# Mutating an antibody Fv against argininosuccinate lyase

The target is argininosuccinate lyase from Acetobacteraceae: MRRRRLAILATAMLLSPLAAGGAQAQSRLDFSLANSTGYEINEVYVSPTSADAWGSDVLGQDTLPAGRATGIRFNPAASTCRWDMKVVYADGDTSEWRNLDLCRISRITLFWNRQAGTTRAVTE

The starting Fv, numbered sequentially along each chain: VH: EVQLVESGGGLIQPGGSLRLSCAASGLTLSKSAMHWVRQAPGKGLEWVSVLGSKGNTFYADSVKGRFTISRNNSKNTLYLQMNSLRAEDTAIYYCARRDDFGLDSWGQGTLVTVSS VL: DIQMTQSPSSVSASVGDRVTITCRASQGISNKLAWYQQKPGKAPQLLIYAASRLQSGVPPRFSGSGSGTDFTLTITSLQPEDFASYYCQQTKIGQAPTFGGGTKVEIK

All structures and effects on binding here are computed predictions, presumably reasonable but not measured.

## 1. Light K32E

Problem: Light Lys32 forms a salt bridge with target Asp93 and hydrogen-bonds to the backbone of target Thr94. What does reversing its charge do?

Solution: The mutant is far inferior by the score, so the starting design remains the template, the best so far. No reliable pose emerges, probably because glutamate repels the aspartate.

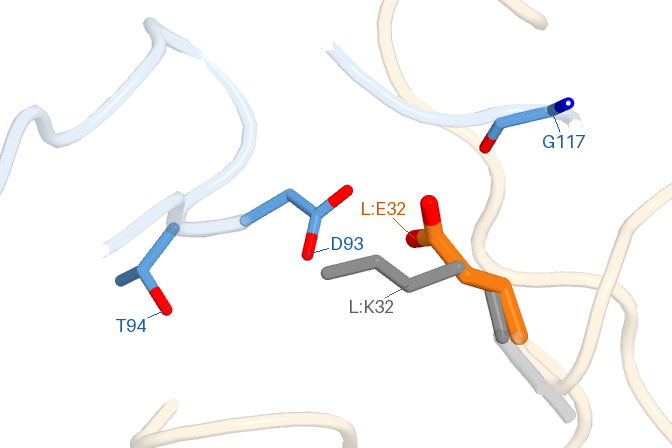
Light K32E near target Asp93 and Thr94, with the old side chain gray, the new one orange and target residues blue. Here and below, any dashes link polar atoms that lie close in one sampled model; the text counts only contacts that most of the models share.

## 2. Light G94L

Problem: Light Gly94, in CDR-L3, grazes target Tyr39 and Asp91. How does leucine fare here?

Solution: By the score it is far inferior, and its placement is uncertain. The loop may need glycine's flexibility or lack room for a side chain.

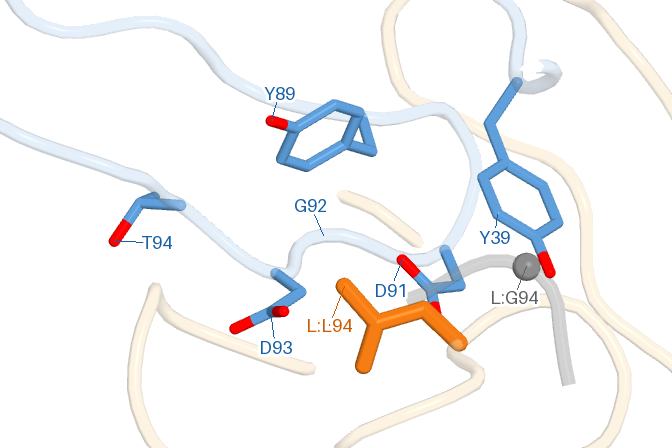
Light G94L laid onto the template's pose, near target Tyr39 and Asp91.

## 3. Heavy F101M

Problem: Heavy Phe101, in CDR-H3, only brushes target Arg2. What happens with flexible methionine?

Solution: The score is about level, and the template stays. Methionine brushes target Arg3. Elsewhere, the backbone of light Gly94 gains a hydrogen bond to target Asp91, while heavy Asp100 loses its salt bridge to target Lys86. These changes may cancel.

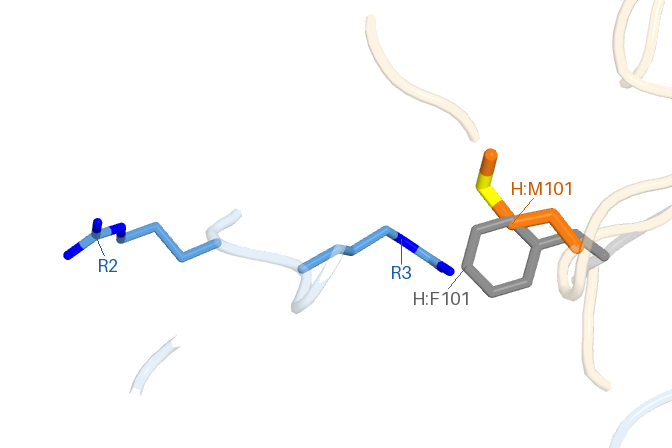
Heavy F101M beside target Arg2 and Arg3.

## 4. Light K92Q

Problem: Light Lys92 rests against target Trp112 and Gly117. Does a neutral glutamine matter?

Solution: This mutant is superior by the score and becomes the template. Glutamine touches the same residues, so contacts do not explain the gain. Removing a positive charge near target Arg114 may help.

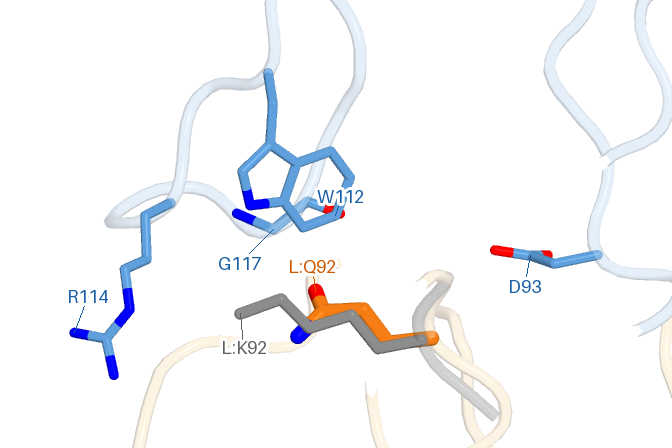
Light K92Q with target Trp112, Arg114 and Gly117.

## 5. Heavy K54I

Problem: Heavy Lys54, in CDR-H2, pairs with target Asp57 and hydrogen-bonds to the target backbone at Asn42, Gly60 and Asp62. What follows from isoleucine?

Solution: The result is far inferior by the score, with no dependable pose. This oxygen-rich site likely suits lysine's ammonium group, whose bonds a hydrocarbon cannot make.

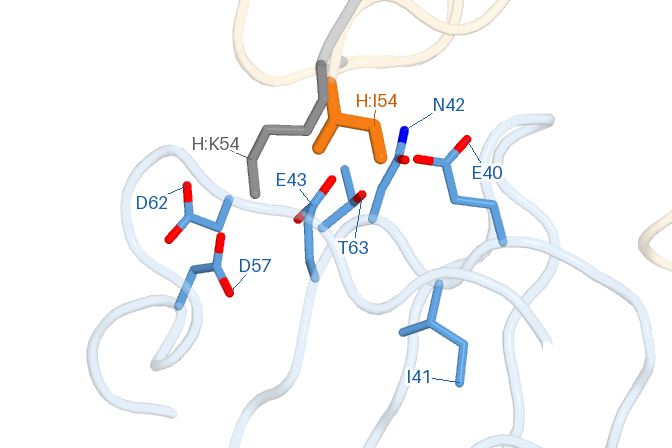
Heavy K54I laid onto the template's pose, near target Asn42, Asp57 and Asp62.

## 6. Heavy F101H

Problem: In the current template, heavy Phe101 just reaches target Arg3. How does histidine compare?

Solution: It is roughly equal by the score and is not kept. Histidine makes no lasting target contact, suggesting that this position contributes little here.

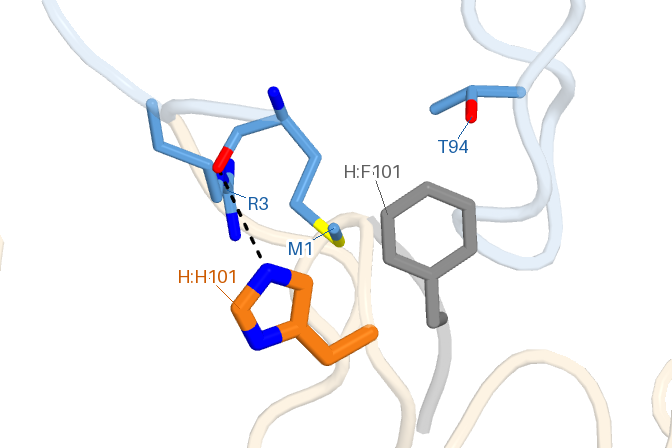
Heavy F101H near target Met1 and Arg3.

## 7. Heavy R98N

Problem: Heavy Arg98 lies against target Gly92 and forms a salt bridge with target Asp93. What if it becomes asparagine?

Solution: Asparagine is far inferior by the score. The complex cannot be modelled with confidence, plausibly because a short, neutral amide cannot replace the charge pair.

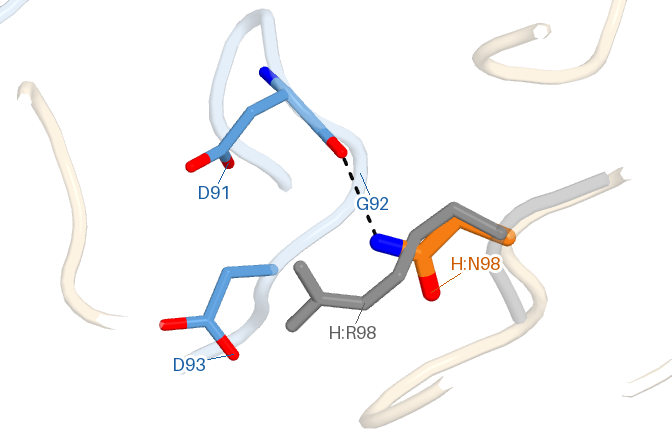
Heavy R98N with target Gly92 and Asp93.

## 8. Light G28Q and K32N

Problem: Light Gly28 skims the target loop from Arg114 to Gly117, while light Lys32 engages target Asp93 and Thr94. What do two amide side chains bring?

Solution: Together they are far inferior by the score, and the pose is unsettled. Losing lysine's salt bridge would fit mutant 1 too, but neither mutation is tested alone.

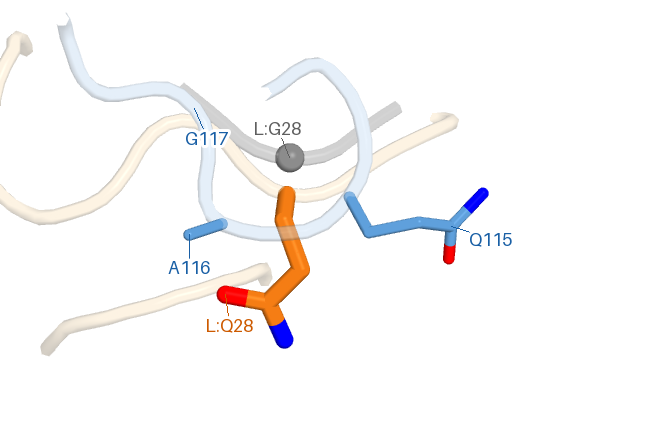
Light G28Q beside target Gln115, Ala116 and Gly117.

## 9. Heavy D100W and light S30I

Problem: Heavy Asp100 pairs with target Lys86 and touches target Thr94. Light Ser30 shares a backbone hydrogen bond with target Ala116. How do larger, hydrophobic residues fare?

Solution: By the score, the pair is far inferior. No trustworthy pose results. Lost charge or added bulk could be responsible, and this mutant cannot separate the two mutations.

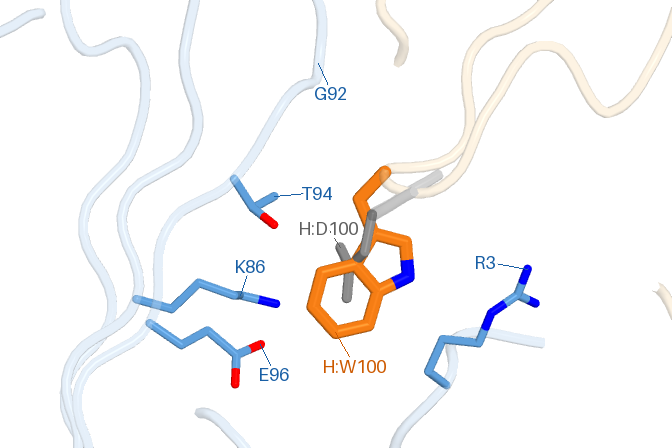
Heavy D100W near target Lys86 and Thr94.

## 10. Heavy D100H

Problem: What happens when histidine replaces heavy Asp100, the partner of target Lys86 and Thr94?

Solution: The mutant is inferior by the score. Histidine still touches the threonine but loses the salt bridge, so the lysine probably favors an acidic partner.

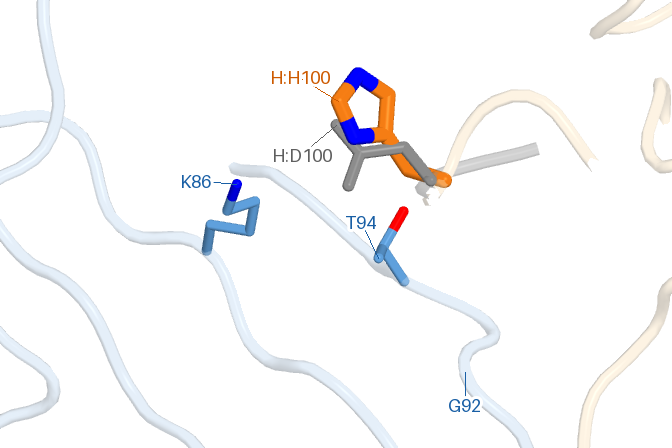
Heavy D100H with target Lys86 and Thr94.

## 11. Heavy K54H and light G28Q

Problem: Heavy Lys54 bonds to target Asp57 and nearby backbone, while light Gly28 lightly meets the target loop around Ala116. What do histidine and glutamine do in their places?

Solution: The combination is far inferior by the score and has no convincing pose. As in mutant 5, losing the lysine is a likely cause, although light G28Q may contribute.

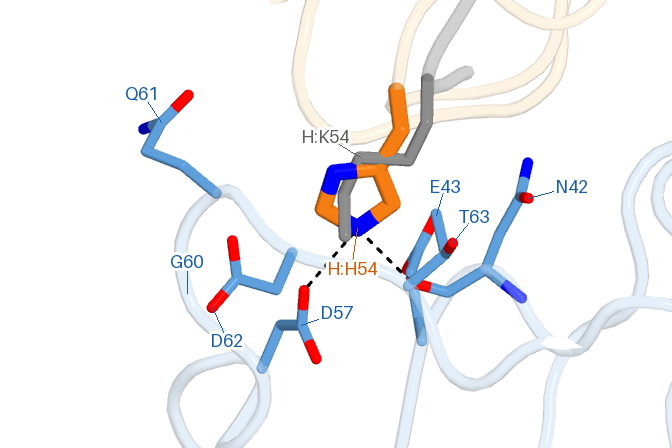
Heavy K54H among target Asn42, Asp57, Gly60 and Asp62.

## 12. Heavy D100W

Problem: Heavy Asp100 contacts target Lys86 and Thr94. What does tryptophan do with light Ser30 unchanged?

Solution: It is far inferior by the score, with no reliable placement, so this mutation could alone account for mutant 9. Tryptophan fares worse than histidine, perhaps because it adds crowding to the loss of charge.

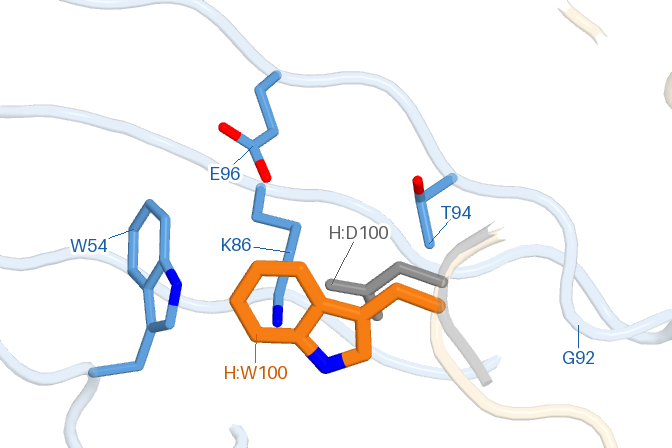
Heavy D100W near target Trp54, Lys86 and Thr94.

## 13. Heavy N56L

Problem: Heavy Asn56 hydrogen-bonds to target Glu40 and Asn42 and leans on target Ala90. How does similarly sized leucine compare?

Solution: Leucine is inferior by the score. It sits against target Glu40 and Ala90 without the hydrogen bonds, which packing apparently cannot replace.

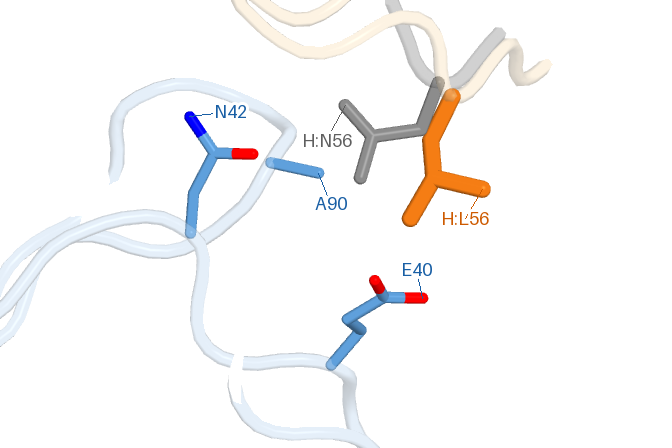
Heavy N56L with target Glu40, Asn42 and Ala90.

## 14. Light I93K

Problem: Light Ile93 nestles among target Tyr39, Tyr89, Asp93 and Trp112, and its backbone hydrogen-bonds to that aspartate. What does lysine do here?

Solution: Far superior by the score, this mutant becomes the template. Lysine keeps those contacts and adds a hydrogen bond to target Thr119. Its long aliphatic stem likely suits the aromatic rings while its tip reaches a polar partner.

Other shifts may matter too. Light Gln92 gains a hydrogen bond to the backbone of target Gly117, light Ser30 loses its bond to target Ala116, and heavy His35 and Val50 largely lose contact with target Asp91.

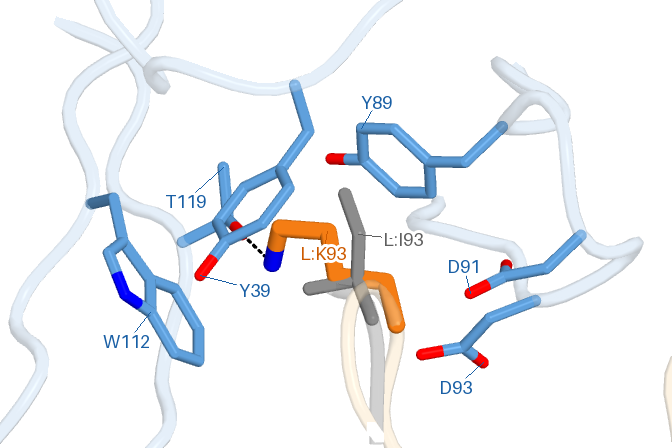
Light I93K among target Tyr39, Tyr89, Trp112 and Thr119.

## 15. Heavy H35Y and V50I

Problem: Heavy His35 and Val50 now scarcely reach target Asp91. What comes of enlarging both?

Solution: The double mutant is superior by the score and is carried forward as the template. Heavy Tyr35 hydrogen-bonds to the backbone of target Asp91, and heavy Ile50 presses against the same residue. Extra reach seems to restore these contacts, though neither mutation can be credited alone.

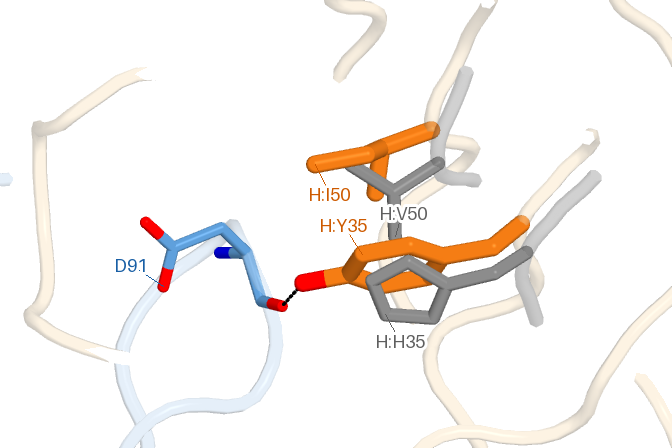
Heavy H35Y and V50I beside target Asp91.

## 16. Heavy Y35I and D100Q

Problem: Heavy Tyr35 bonds to the backbone of target Asp91, while heavy Asp100 engages target Lys86 and Thr94. How do isoleucine and glutamine compare?

Solution: They are far inferior by the score, leaving the pose in doubt. Isoleucine lacks the hydroxyl and glutamine the charge, and either loss or both could be responsible.

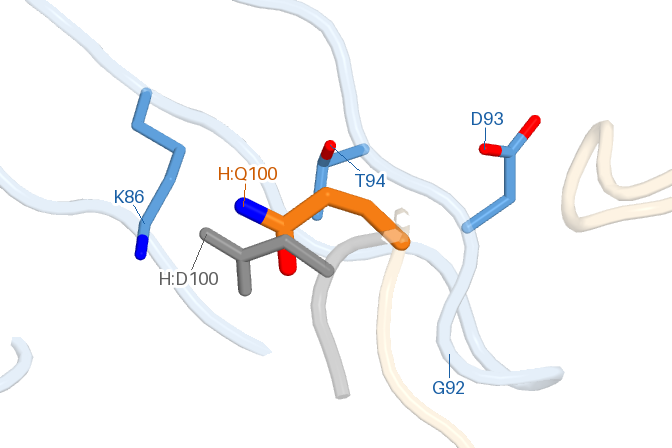
Heavy D100Q laid onto the template's pose, near target Lys86 and Thr94.

## 17. Heavy S53N

Problem: Heavy Ser53 hydrogen-bonds to target Asn42 and Glu43. What changes with asparagine?

Solution: The score hardly moves, and the template stands. Asparagine keeps only the bond to target Asn42. Light Gly28 gains a backbone hydrogen bond with target Gln115, and heavy Asp100 loses its packing against target Lys86, perhaps an even trade.

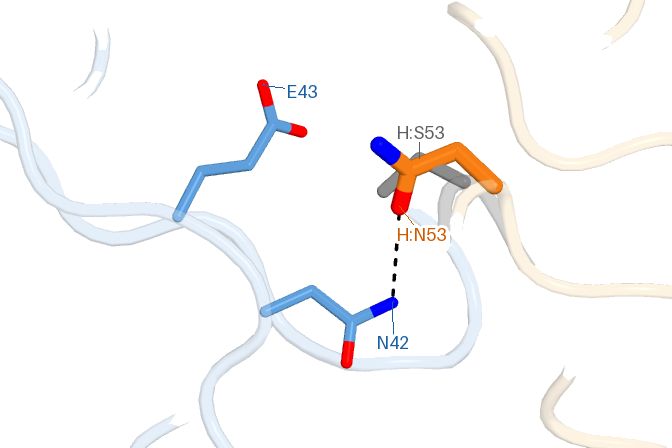
Heavy S53N with target Asn42 and Glu43.

## What does this target want from a binder?

The best design is mutant 15, far superior to the start by the score and confidently modelled. It carries heavy H35Y and V50I and light K92Q and I93K: VH: EVQLVESGGGLIQPGGSLRLSCAASGLTLSKSAMYWVRQAPGKGLEWVSILGSKGNTFYADSVKGRFTISRNNSKNTLYLQMNSLRAEDTAIYYCARRDDFGLDSWGQGTLVTVSS VL: DIQMTQSPSSVSASVGDRVTITCRASQGISNKLAWYQQKPGKAPQLLIYAASRLQSGVPPRFSGSGSGTDFTLTITSLQPEDFASYYCQQTQKGQAPTFGGGTKVEIK

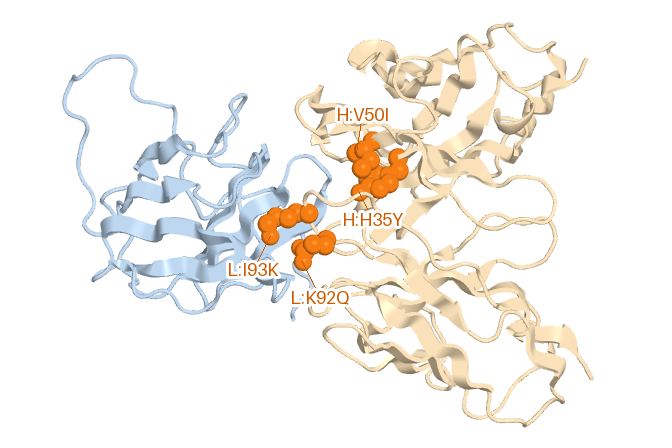
The final complex, with the target pale blue, the binder pale orange and side chains changed from the start as orange spheres.

The predictions favor matched charges: light Lys32 and heavy Arg98 at target Asp93, heavy Lys54 at target Asp57 and its neighboring backbone, and heavy Asp100 at target Lys86.

Near target Trp112, they favor neutral glutamine at light 92 and lysine at light 93, long enough to cross the aromatic patch and reach target Thr119. Target Asp91 suits heavy Tyr35 and Ile50 together, and target Glu40 and Asn42 suit a hydrogen-bonding side chain at heavy 56. Heavy 53 tolerates asparagine, and heavy 101 methionine or histidine, without clear gain.

To preserve predicted binding, avoid neutralizing or reversing the paired charges, placing bulky residues at light 94 or heavy 100, and making heavy 54 or 56 hydrophobic.